A tyrosine on one of the target's helices lay within the binding site, offering a ring to pack against and a hydroxyl for hydrogen bonding. The target was a DUF3775 domain-containing protein from Alphaproteobacteria, possibly just one domain of it, and the binder was a nanobody. Every structure and verdict on binding here came from prediction, with no experiment behind it.

The target sequence was: MASLDIDPDKVCFVVARFRELEEEDLIEDPDAEEEDKPDLDHEEAFDELEDGEEELDPLREELTGFIEALPEDEQIEMVALAWLGRGDYDMEEWDDALEAAADQHNERTAGYLLGMPRLADFLEEGLVAFGLSCADFDENRI

The nanobody started as: QVQLVESGGGLVQVGGSLRLSCVVSGSIPRNNIIGWYRQAPGKRREMVADINSDGFTMYAGSVKGRFTISRDNAKKTSYLQMNNVKPEDTGVYYCRLLTTGDYWGQGTQVTVSS

Predicted structure:
Amino acid sequence: MASLDIDPDKVCFVVARFRELEEEDLIEDPDAEEEDKPDLDHEEAFDELEDGEEELDPLREELTGFIEALPEDEQIEMVALAWLGRGDYDMEEWDDALEAAADQHNERTAGYLLGMPRLADFLEEGLVAFGLSCADFDENRI
Amino acid sequence: QVQLVESGGGLVQVGGSLRLSCVVSGSIPRNNIIGWYRQAPGKRREMVADINSDGFTMYAGSVKGRFTISRDNAKKTSYLQMNNVKPEDTGVYYCRLLTTGDYWGQGTQVTVSS
Repeated sequence: MASLDIDPDKVCFVVARFRELEEEDLIEDPDAEEEDKPDLDHEEAFDELEDGEEELDPLREELTGFIEALPEDEQIEMVALAWLGRGDYDMEEWDDALEAAADQHNERTAGYLLGMPRLADFLEEGLVAFGLSCADFDENRI
Repeated sequence: QVQLVESGGGLVQVGGSLRLSCVVSGSIPRNNIIGWYRQAPGKRREMVADINSDGFTMYAGSVKGRFTISRDNAKKTSYLQMNNVKPEDTGVYYCRLLTTGDYWGQGTQVTVSS
């Protein structure tokens, strides 16, 4: 029967850190308003692109490094778990999801995962399908 | 609000090619995934391919090497290039936009004939 080899605490680490990353985005702005509006006269977004601002987020760098350091089979499982949480596969199709993720796995897997909106929600939903949750993760230490 | 419109579906012969388009209207966050899904009669909807804003892609095993997903962020459009099509590729193809929300188009029919 289907089993999850990756330690759930590793998945929950990504969940927690990705939720922090999402909170940074929300606090910074109601988003599309800025990009949406001042395209003709305002160039601030354009100028900032040249400064390489995208690599300065230490939280994203931490997540990227964590995922890339996982064994290959655990990176594959994390992709499959996210797909399970997205509803692309169900539990009876877990082996199919693993096979599809393994067939495509490469050095870009972390970028694929971190570019998935709501990754934290999907990973948690995937854990729920295995009868697991991240509630105990917050209580692992006193 | 956000709307997705697929086009390009139709009849195609086995071994042929077809290109699907999905145009997204409305304001969308920079971090998003556009995906293509398909559903054959009597089967559940299955993922075909997806692509995030940075161009990272994933494909179902059944279409890898034959289909190519791409996107044009300036036009807010995704393309699914279907090559060497097979009868099992027949179905309704749906575009999906995943952001903080989850949006689906109405679908476009692809029928592969011999």

Residues were numbered sequentially along each chain, without an antibody scheme, which made that tyrosine Tyr112. In the starting model, binder Asp50 hydrogen-bonded to it and formed a salt bridge with target Arg86. All three binding loops, CDR1 to CDR3, touched the target, as did part of the framework. Each mutant of the binder was compared with the baseline, the best design up to that point.

Once Phe56→Tyr and Thr100→Arg were in the sequence, predicted affinity was higher. In CDR2, the new tyrosine lay against target Arg108, Gly111 and Tyr112, just as the phenylalanine had. In CDR3, the threonine had grazed target Arg118, and the longer arginine also brushed target Leu26. Such small differences did not explain the gain, and neither substitution could take the credit alone. Both entered the baseline.

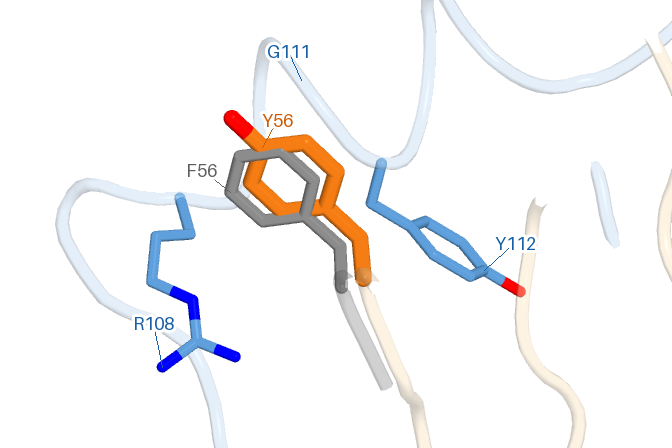
Phe56→Tyr, with the old side chain in gray, the new one in orange, and target Arg108, Gly111 and Tyr112 in blue. Throughout, dashed lines are the polar contacts of just the one model drawn; the discussion ignores those that don't recur across predictions.

For the modelled complex, Arg100→Lys was an affinity-neutral change. The lysine rested on target Leu26, where the arginine had only skimmed Leu26 and Arg118. Both side chains are long, flexible and positive, which probably made them interchangeable here. The baseline kept arginine.

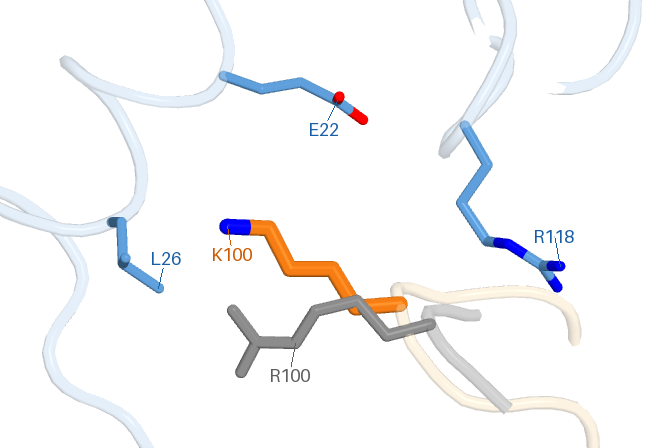
Arg100→Lys beside target Glu22, Leu26 and Arg118.

The mutant with Asp50→Ser and Leu98→Phe was predicted to bind the target far worse. In CDR2, the short, neutral serine lost the salt bridge to target Arg86 and the hydrogen bond to Tyr112. In CDR3, the phenylalanine kept the leucine's contact with target Phe122 and added Arg86 and Pro117. The nanobody also shifted, losing contacts that included a backbone hydrogen bond to target Gln104. The missing carboxylate was the likelier cause, though this pair could not prove it, and both substitutions were dropped.

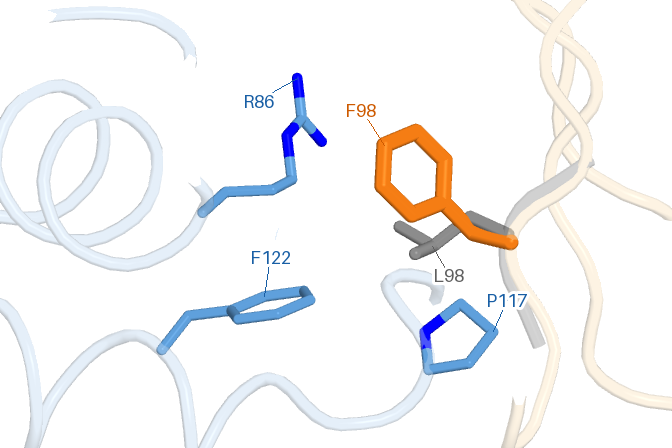
Leu98→Phe near target Arg86, Pro117 and Phe122, with the old binder laid onto the new pose.

With Asn31→Arg, Tyr59→Trp and Gly101→Gln in place, computed affinity rose. In CDR1, the asparagine had rested only on target Pro117. The arginine also reached target Phe18, Gly115 and Met116, formed a salt bridge with Asp25 and hydrogen-bonded to the backbone of Leu114, although it came near the like charge of Arg60.

The CDR2 tryptophan kept the backbone hydrogen bond to target Gln104 and added packing against Asp103 and Gln104. The CDR3 glutamine, like the glycine, hardly touched target Arg118, but neighbouring binder Asp102 gained a salt bridge to it. The contributions could not be separated, and all three substitutions were carried forward.

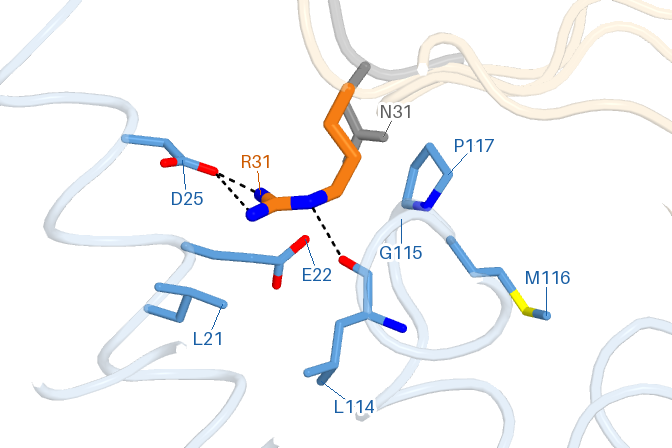
Asn31→Arg among target residues including Asp25, Leu114, Gly115, Met116 and Pro117.

In the predicted complex, Arg31→Asn with Tyr56→Gly reduced affinity. Returning to asparagine shrank the arginine's network to a glancing touch on target Pro117, while glycine gave up the packing on target Arg108, Gly111 and Tyr112. Elsewhere, binder Asn52 lost its hold on target Gly111 and Gly115, and binder Met47 left target Trp83. Glycine may have loosened CDR2 as well as removing a side chain, but its effect was not isolated. The baseline stood.

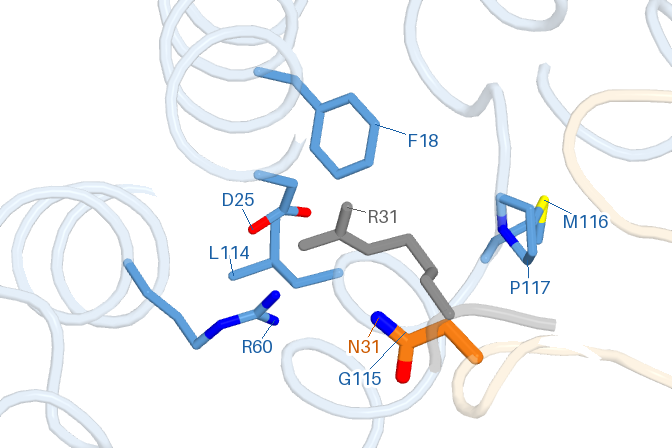
Arg31→Asn with target Phe18, Asp25, Arg60 and Leu114 through Pro117.

The mutant carrying Gly26→Gln, Ser27→Thr and Arg100→Lys was expected to bind worse. In CDR1, the serine had hydrogen-bonded to the target backbone from Ala32 through Glu35 and leaned on Asp36, whereas the threonine merely grazed target Glu33. The glutamine found no lasting partner. The lysine only brushed target Leu26 and Arg118, and binder Asp102 lost its salt bridge. Either loop could have accounted for the decline, and none of these substitutions was kept.

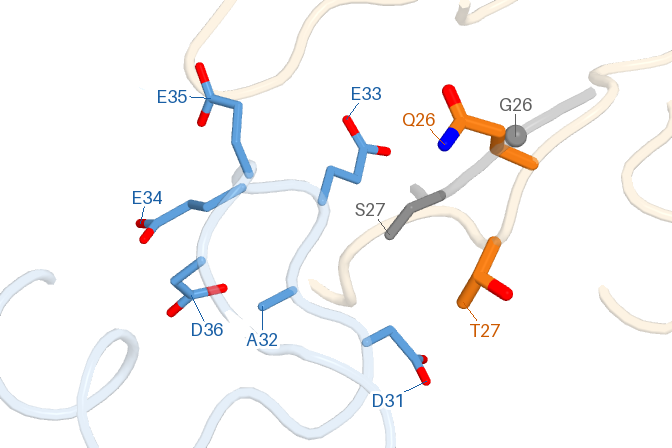
Ser27→Thr and Gly26→Gln along target Asp31 through Asp36.

Once Asp50→Gly was in the sequence, predicted affinity was far lower. Glycine could neither pair with target Arg86 nor bond to and pack against Tyr112. The nanobody moved, and over in CDR1 its Arg31 lost contact with target Phe18, Leu114 and Met116. Because this substitution came alone, it suggested that the aspartate anchored the whole pose, which also fitted the earlier serine mutant. Asp50 stayed.

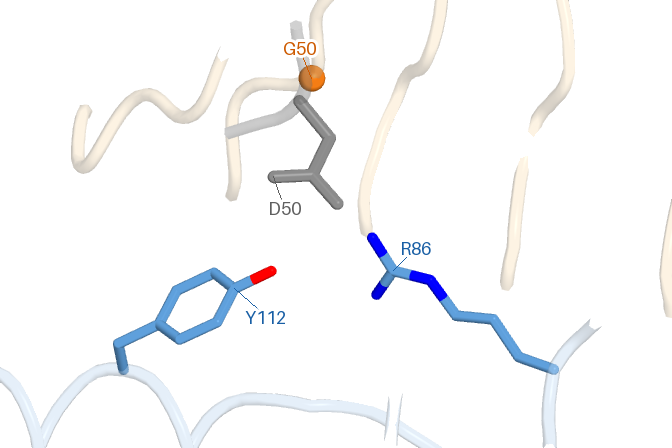
Asp50→Gly facing target Arg86 and Tyr112.

For the computed complex, Met58→Phe with Arg96→Asp was a strongly affinity-reducing change. In CDR2, the phenylalanine still met target Trp83, Gln104 and Tyr112 but lost the methionine's contact with Val79. In CDR3, the aspartate made no stable contact, so the arginine's salt bridge to target Asp88 disappeared, along with its proximity to the positive Arg86 and Arg118. The pose changed too. A rigid ring may have fitted less well than a flexible chain, or the charge reversal may have been costly. Neither substitution was retained.

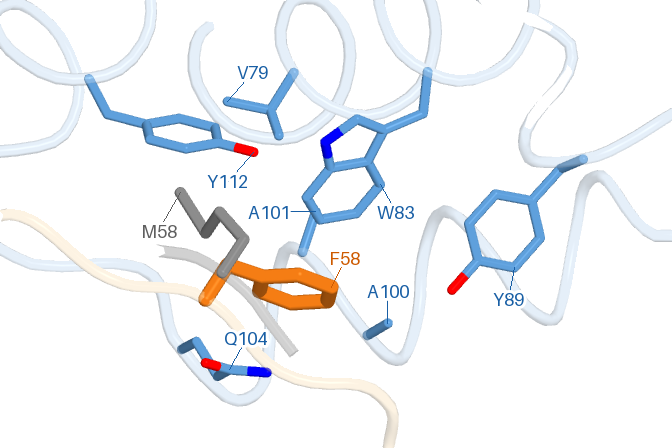
Met58→Phe among target residues including Val79, Trp83, Gln104 and Tyr112.

The Ile33→Met mutant was predicted to bind the target better. This CDR1 side chain stayed on target Met116 but exchanged Pro117 for Tyr112. Around it, binder Leu98 picked up target Pro117, binder Asn52 gained a hydrogen bond to the backbone of target Tyr112, and binder Arg31 reached target Leu21. Methionine is longer than isoleucine and unbranched, which plausibly let it reach the tyrosine while its neighbours settled in. It joined the baseline.

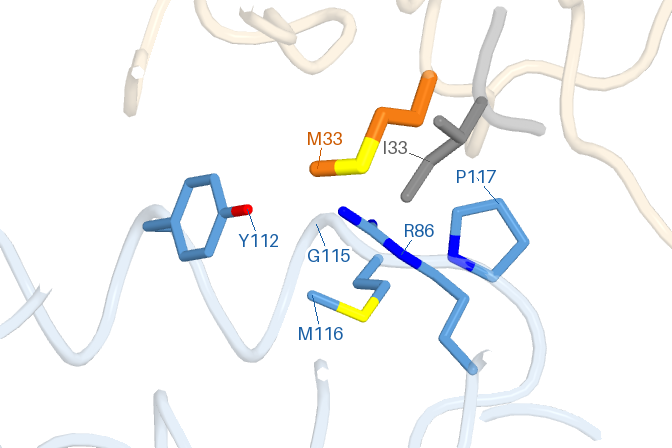
Ile33→Met with target Arg86, Tyr112, Gly115, Met116 and Pro117.

With Arg31→Gln and Tyr56→Phe in place, modelled affinity was essentially unchanged. The phenylalanine covered the same target residues as the tyrosine, suggesting that the hydroxyl mattered little. The glutamine lost the arginine's salt bridge and hydrogen bond and only skimmed target Gly115 and Pro117. The contacts did not explain this tolerance, although relief from the like charge of target Arg60 may have offset some of the loss. The baseline was left alone.

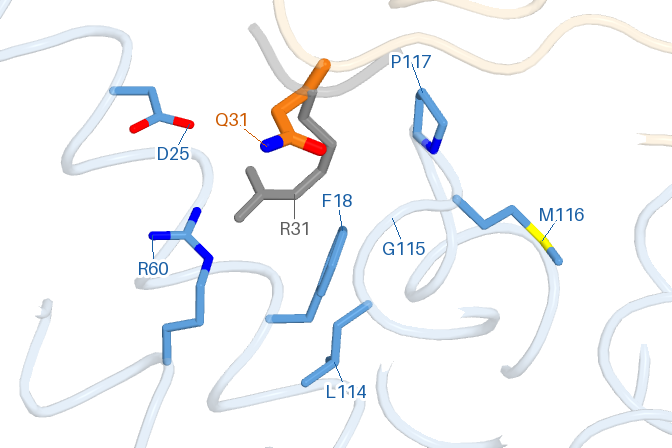
Arg31→Gln near target Phe18, Asp25, Arg60 and Leu114 through Pro117.

In the modelled complex, Asn52→Tyr with Tyr56→Ile reduced affinity sharply. The CDR2 asparagine had hydrogen-bonded to the backbone of target Gly111 and Tyr112. Its replacement packed against target Tyr112, Gly115 and Met116 without those bonds, while the isoleucine held on only to Tyr112. The nanobody shifted, and its Arg31 lost part of its network. A bulky ring was probably a poor substitute for a small amide so near the target backbone, though the isoleucine may have contributed. Both were discarded.

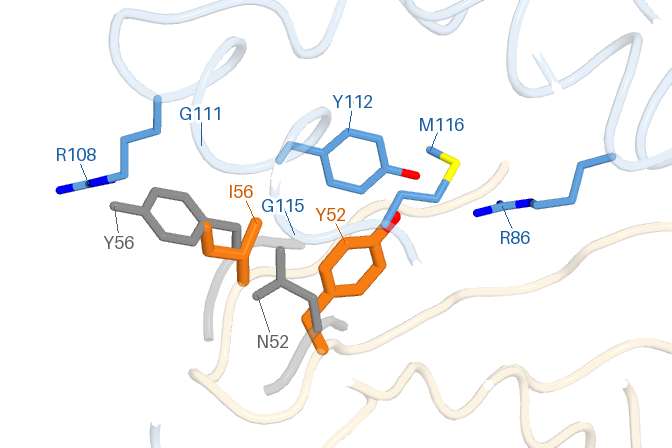
Asn52→Tyr and Tyr56→Ile with target residues including Arg108, Gly111, Tyr112, Gly115 and Met116.

The Ser53→Leu mutant was expected to bind about as well as the baseline. Neither side chain at this CDR2 position made a lasting contact with the target, so the added hydrophobic surface apparently had nothing to rest against. Serine remained.

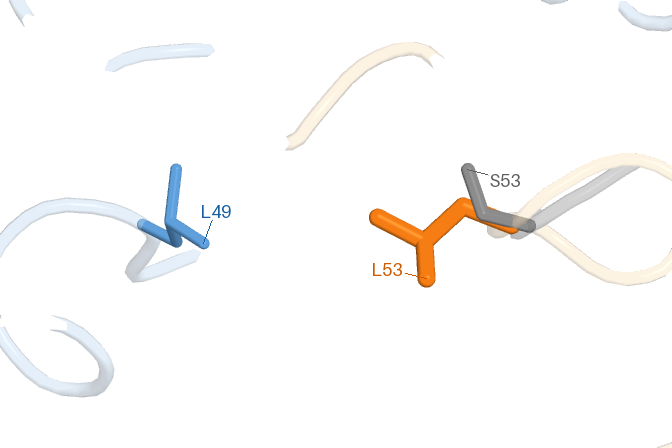
Ser53→Leu shown with target Leu49.

Once Ser27→Ile was in the sequence, computed affinity stayed about the same. In the current baseline, this CDR1 serine no longer showed its earlier hydrogen bonds to the target's acidic loop, and the isoleucine only grazed target Asp31. That loop seemed an inconsistent partner, leaving little to lose. The substitution was not adopted.

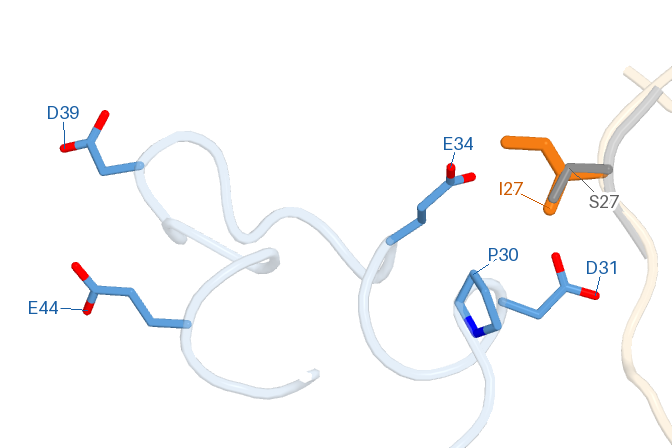
Ser27→Ile with target Pro30, Asp31, Glu34, Asp39 and Glu44.

For the predicted complex, Arg100→Trp was an affinity-neutral change. In this baseline, the arginine lay on target Leu26 and formed a salt bridge with Glu33. The tryptophan gave up both interactions and simply packed against target Glu33. Positive charge therefore appeared optional at this CDR3 position, but with nothing gained, arginine stayed.

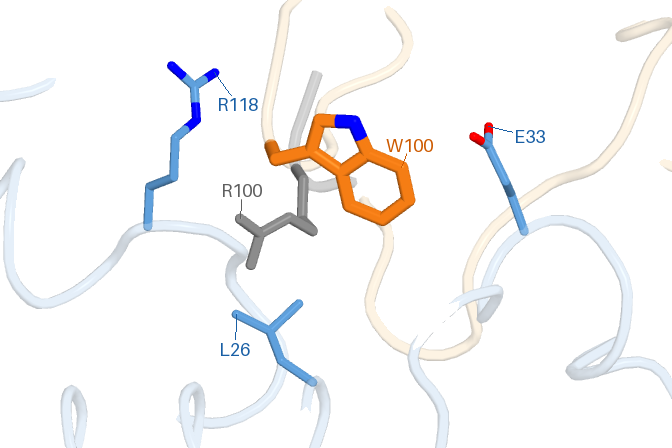
Arg100→Trp beside target Leu26, Glu33 and Arg118.

The Asn52→His mutant was predicted to bind worse. Histidine kept the hydrogen bond to the backbone of target Tyr112 and packed more widely, but it lost the bond to Gly111. Binder Arg31 also let go of target Phe18, Leu21 and Leu114. As with tyrosine at this position, extra packing from a ring seemed unable to replace the compact amide's hydrogen bonding. The baseline kept asparagine.

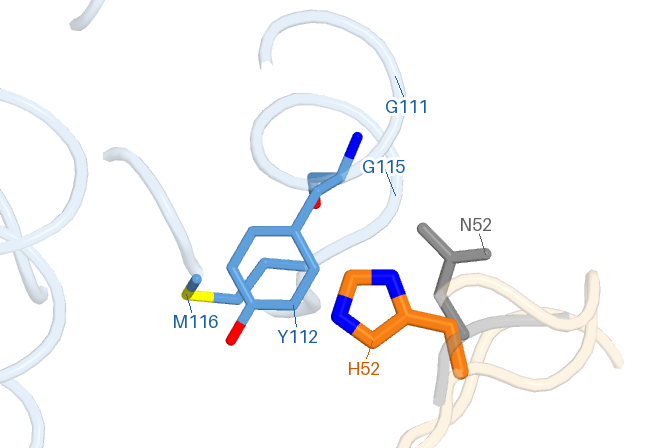
Asn52→His against target Gly111, Tyr112, Gly115 and Met116.

With Ile28→Tyr, Arg31→Ile and Asp54→Val in place, expected affinity hardly moved. In CDR1, the tyrosine brushed target Ala32 from a previously unengaged position, and the new isoleucine reduced the arginine's network to light touches. In CDR2, the valine lost the aspartate's salt bridge to target Arg60. The contacts alone would have suggested a decline, but salt bridges can contribute little when water competes for the charges. None of the three was carried forward.

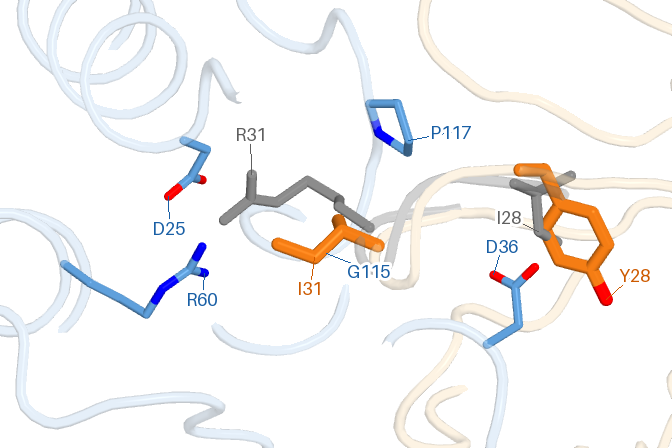
Arg31→Ile and Ile28→Tyr with target Asp25, Asp36, Arg60, Gly115 and Pro117, the old binder laid onto the new pose.

In the computed complex, Arg31→Ser, Tyr56→Arg and Leu98→Trp together were neutral for affinity. The serine retained only a faint contact with target Pro117. The new arginine covered target Arg108, Gly111 and Tyr112 as the tyrosine had, suggesting that a long side chain could stand in for a ring. The tryptophan kept target Pro117 and Phe122 and added Arg86, while binder Asn52 lost its bond to target Tyr112. Gains and losses may have cancelled, and the baseline held.

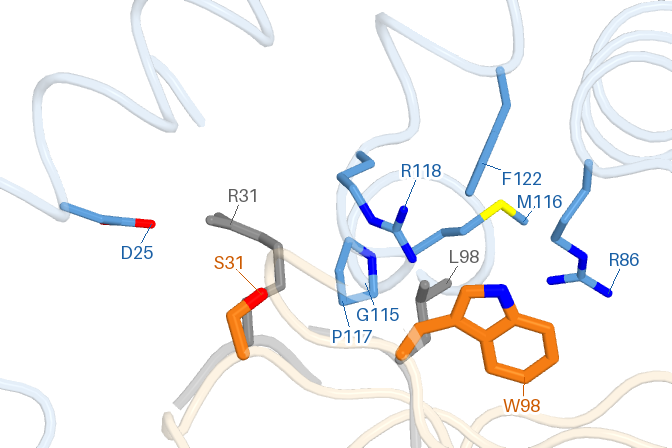
Arg31→Ser and Leu98→Trp with target residues including Asp25, Arg86, Pro117 and Phe122.

The mutant with Arg30→Ala, Tyr56→Phe and Leu98→Ile was modelled as binding about equally well. The alanine removed a CDR1 salt bridge to target Glu28, the phenylalanine preserved the tyrosine's packing, and the isoleucine added target Arg86 to the leucine's contacts. The pose moved, and binder Arg31 lost target Phe18, Leu21 and Leu114, so those losses did not always bring a penalty. These substitutions were left out.

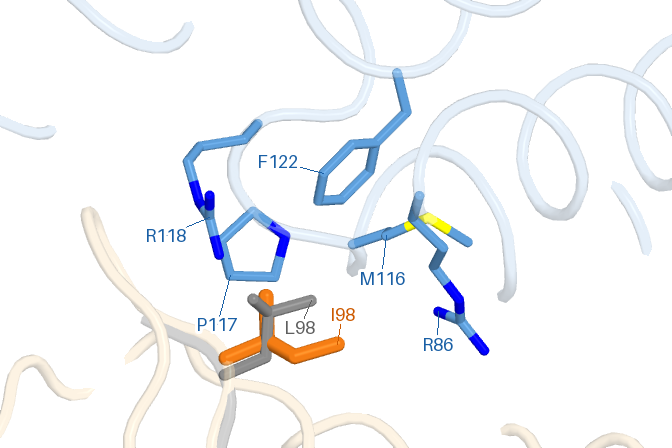
Leu98→Ile near target Arg86, Met116, Pro117, Arg118 and Phe122.

The best design overall thus carried Asn31→Arg, Ile33→Met, Phe56→Tyr, Tyr59→Trp, Thr100→Arg and Gly101→Gln. It was predicted to bind far better than the starting nanobody, with a confidently modelled interface.

Its sequence was: QVQLVESGGGLVQVGGSLRLSCVVSGSIPRRNMIGWYRQAPGKRREMVADINSDGYTMWAGSVKGRFTISRDNAKKTSYLQMNNVKPEDTGVYYCRLLTRQDYWGQGTQVTVSS

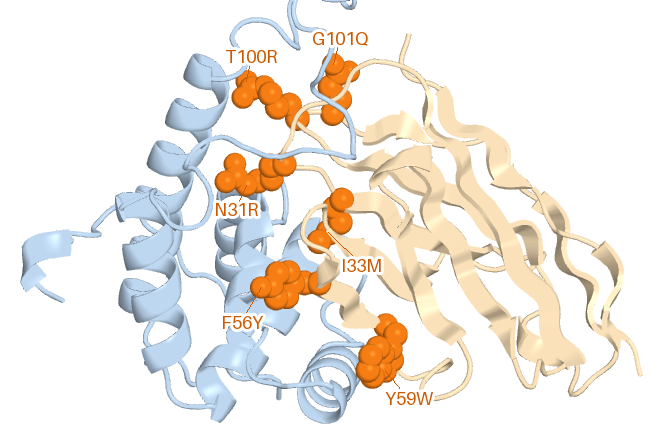
The final complex, with the target in pale blue, the binder in pale orange and the side chains changed from the start as orange spheres.

What the predictions favored most clearly was a close fit around target Tyr112. That meant an aspartate at binder position 50 to engage target Arg86 and Tyr112, a compact asparagine at binder position 52 to bond to the helix backbone, and a flexible methionine at binder position 33. Each preference was supported by a single substitution.

Evidence from combined substitutions was less direct. On the binder, it favored a ring or long side chain at 56, a hydrophobic residue at 98, and keeping Met58, Trp59 and Arg96. Binder Arg31 looked richly connected yet was replaced in several mutants with no net predicted cost, and positions 53 and 100 tolerated very different side chains. The changes to avoid were removing the carboxylate at 50, putting a ring at 52 and, less certainly, stripping the side chain from 56 or reversing the charge at 96.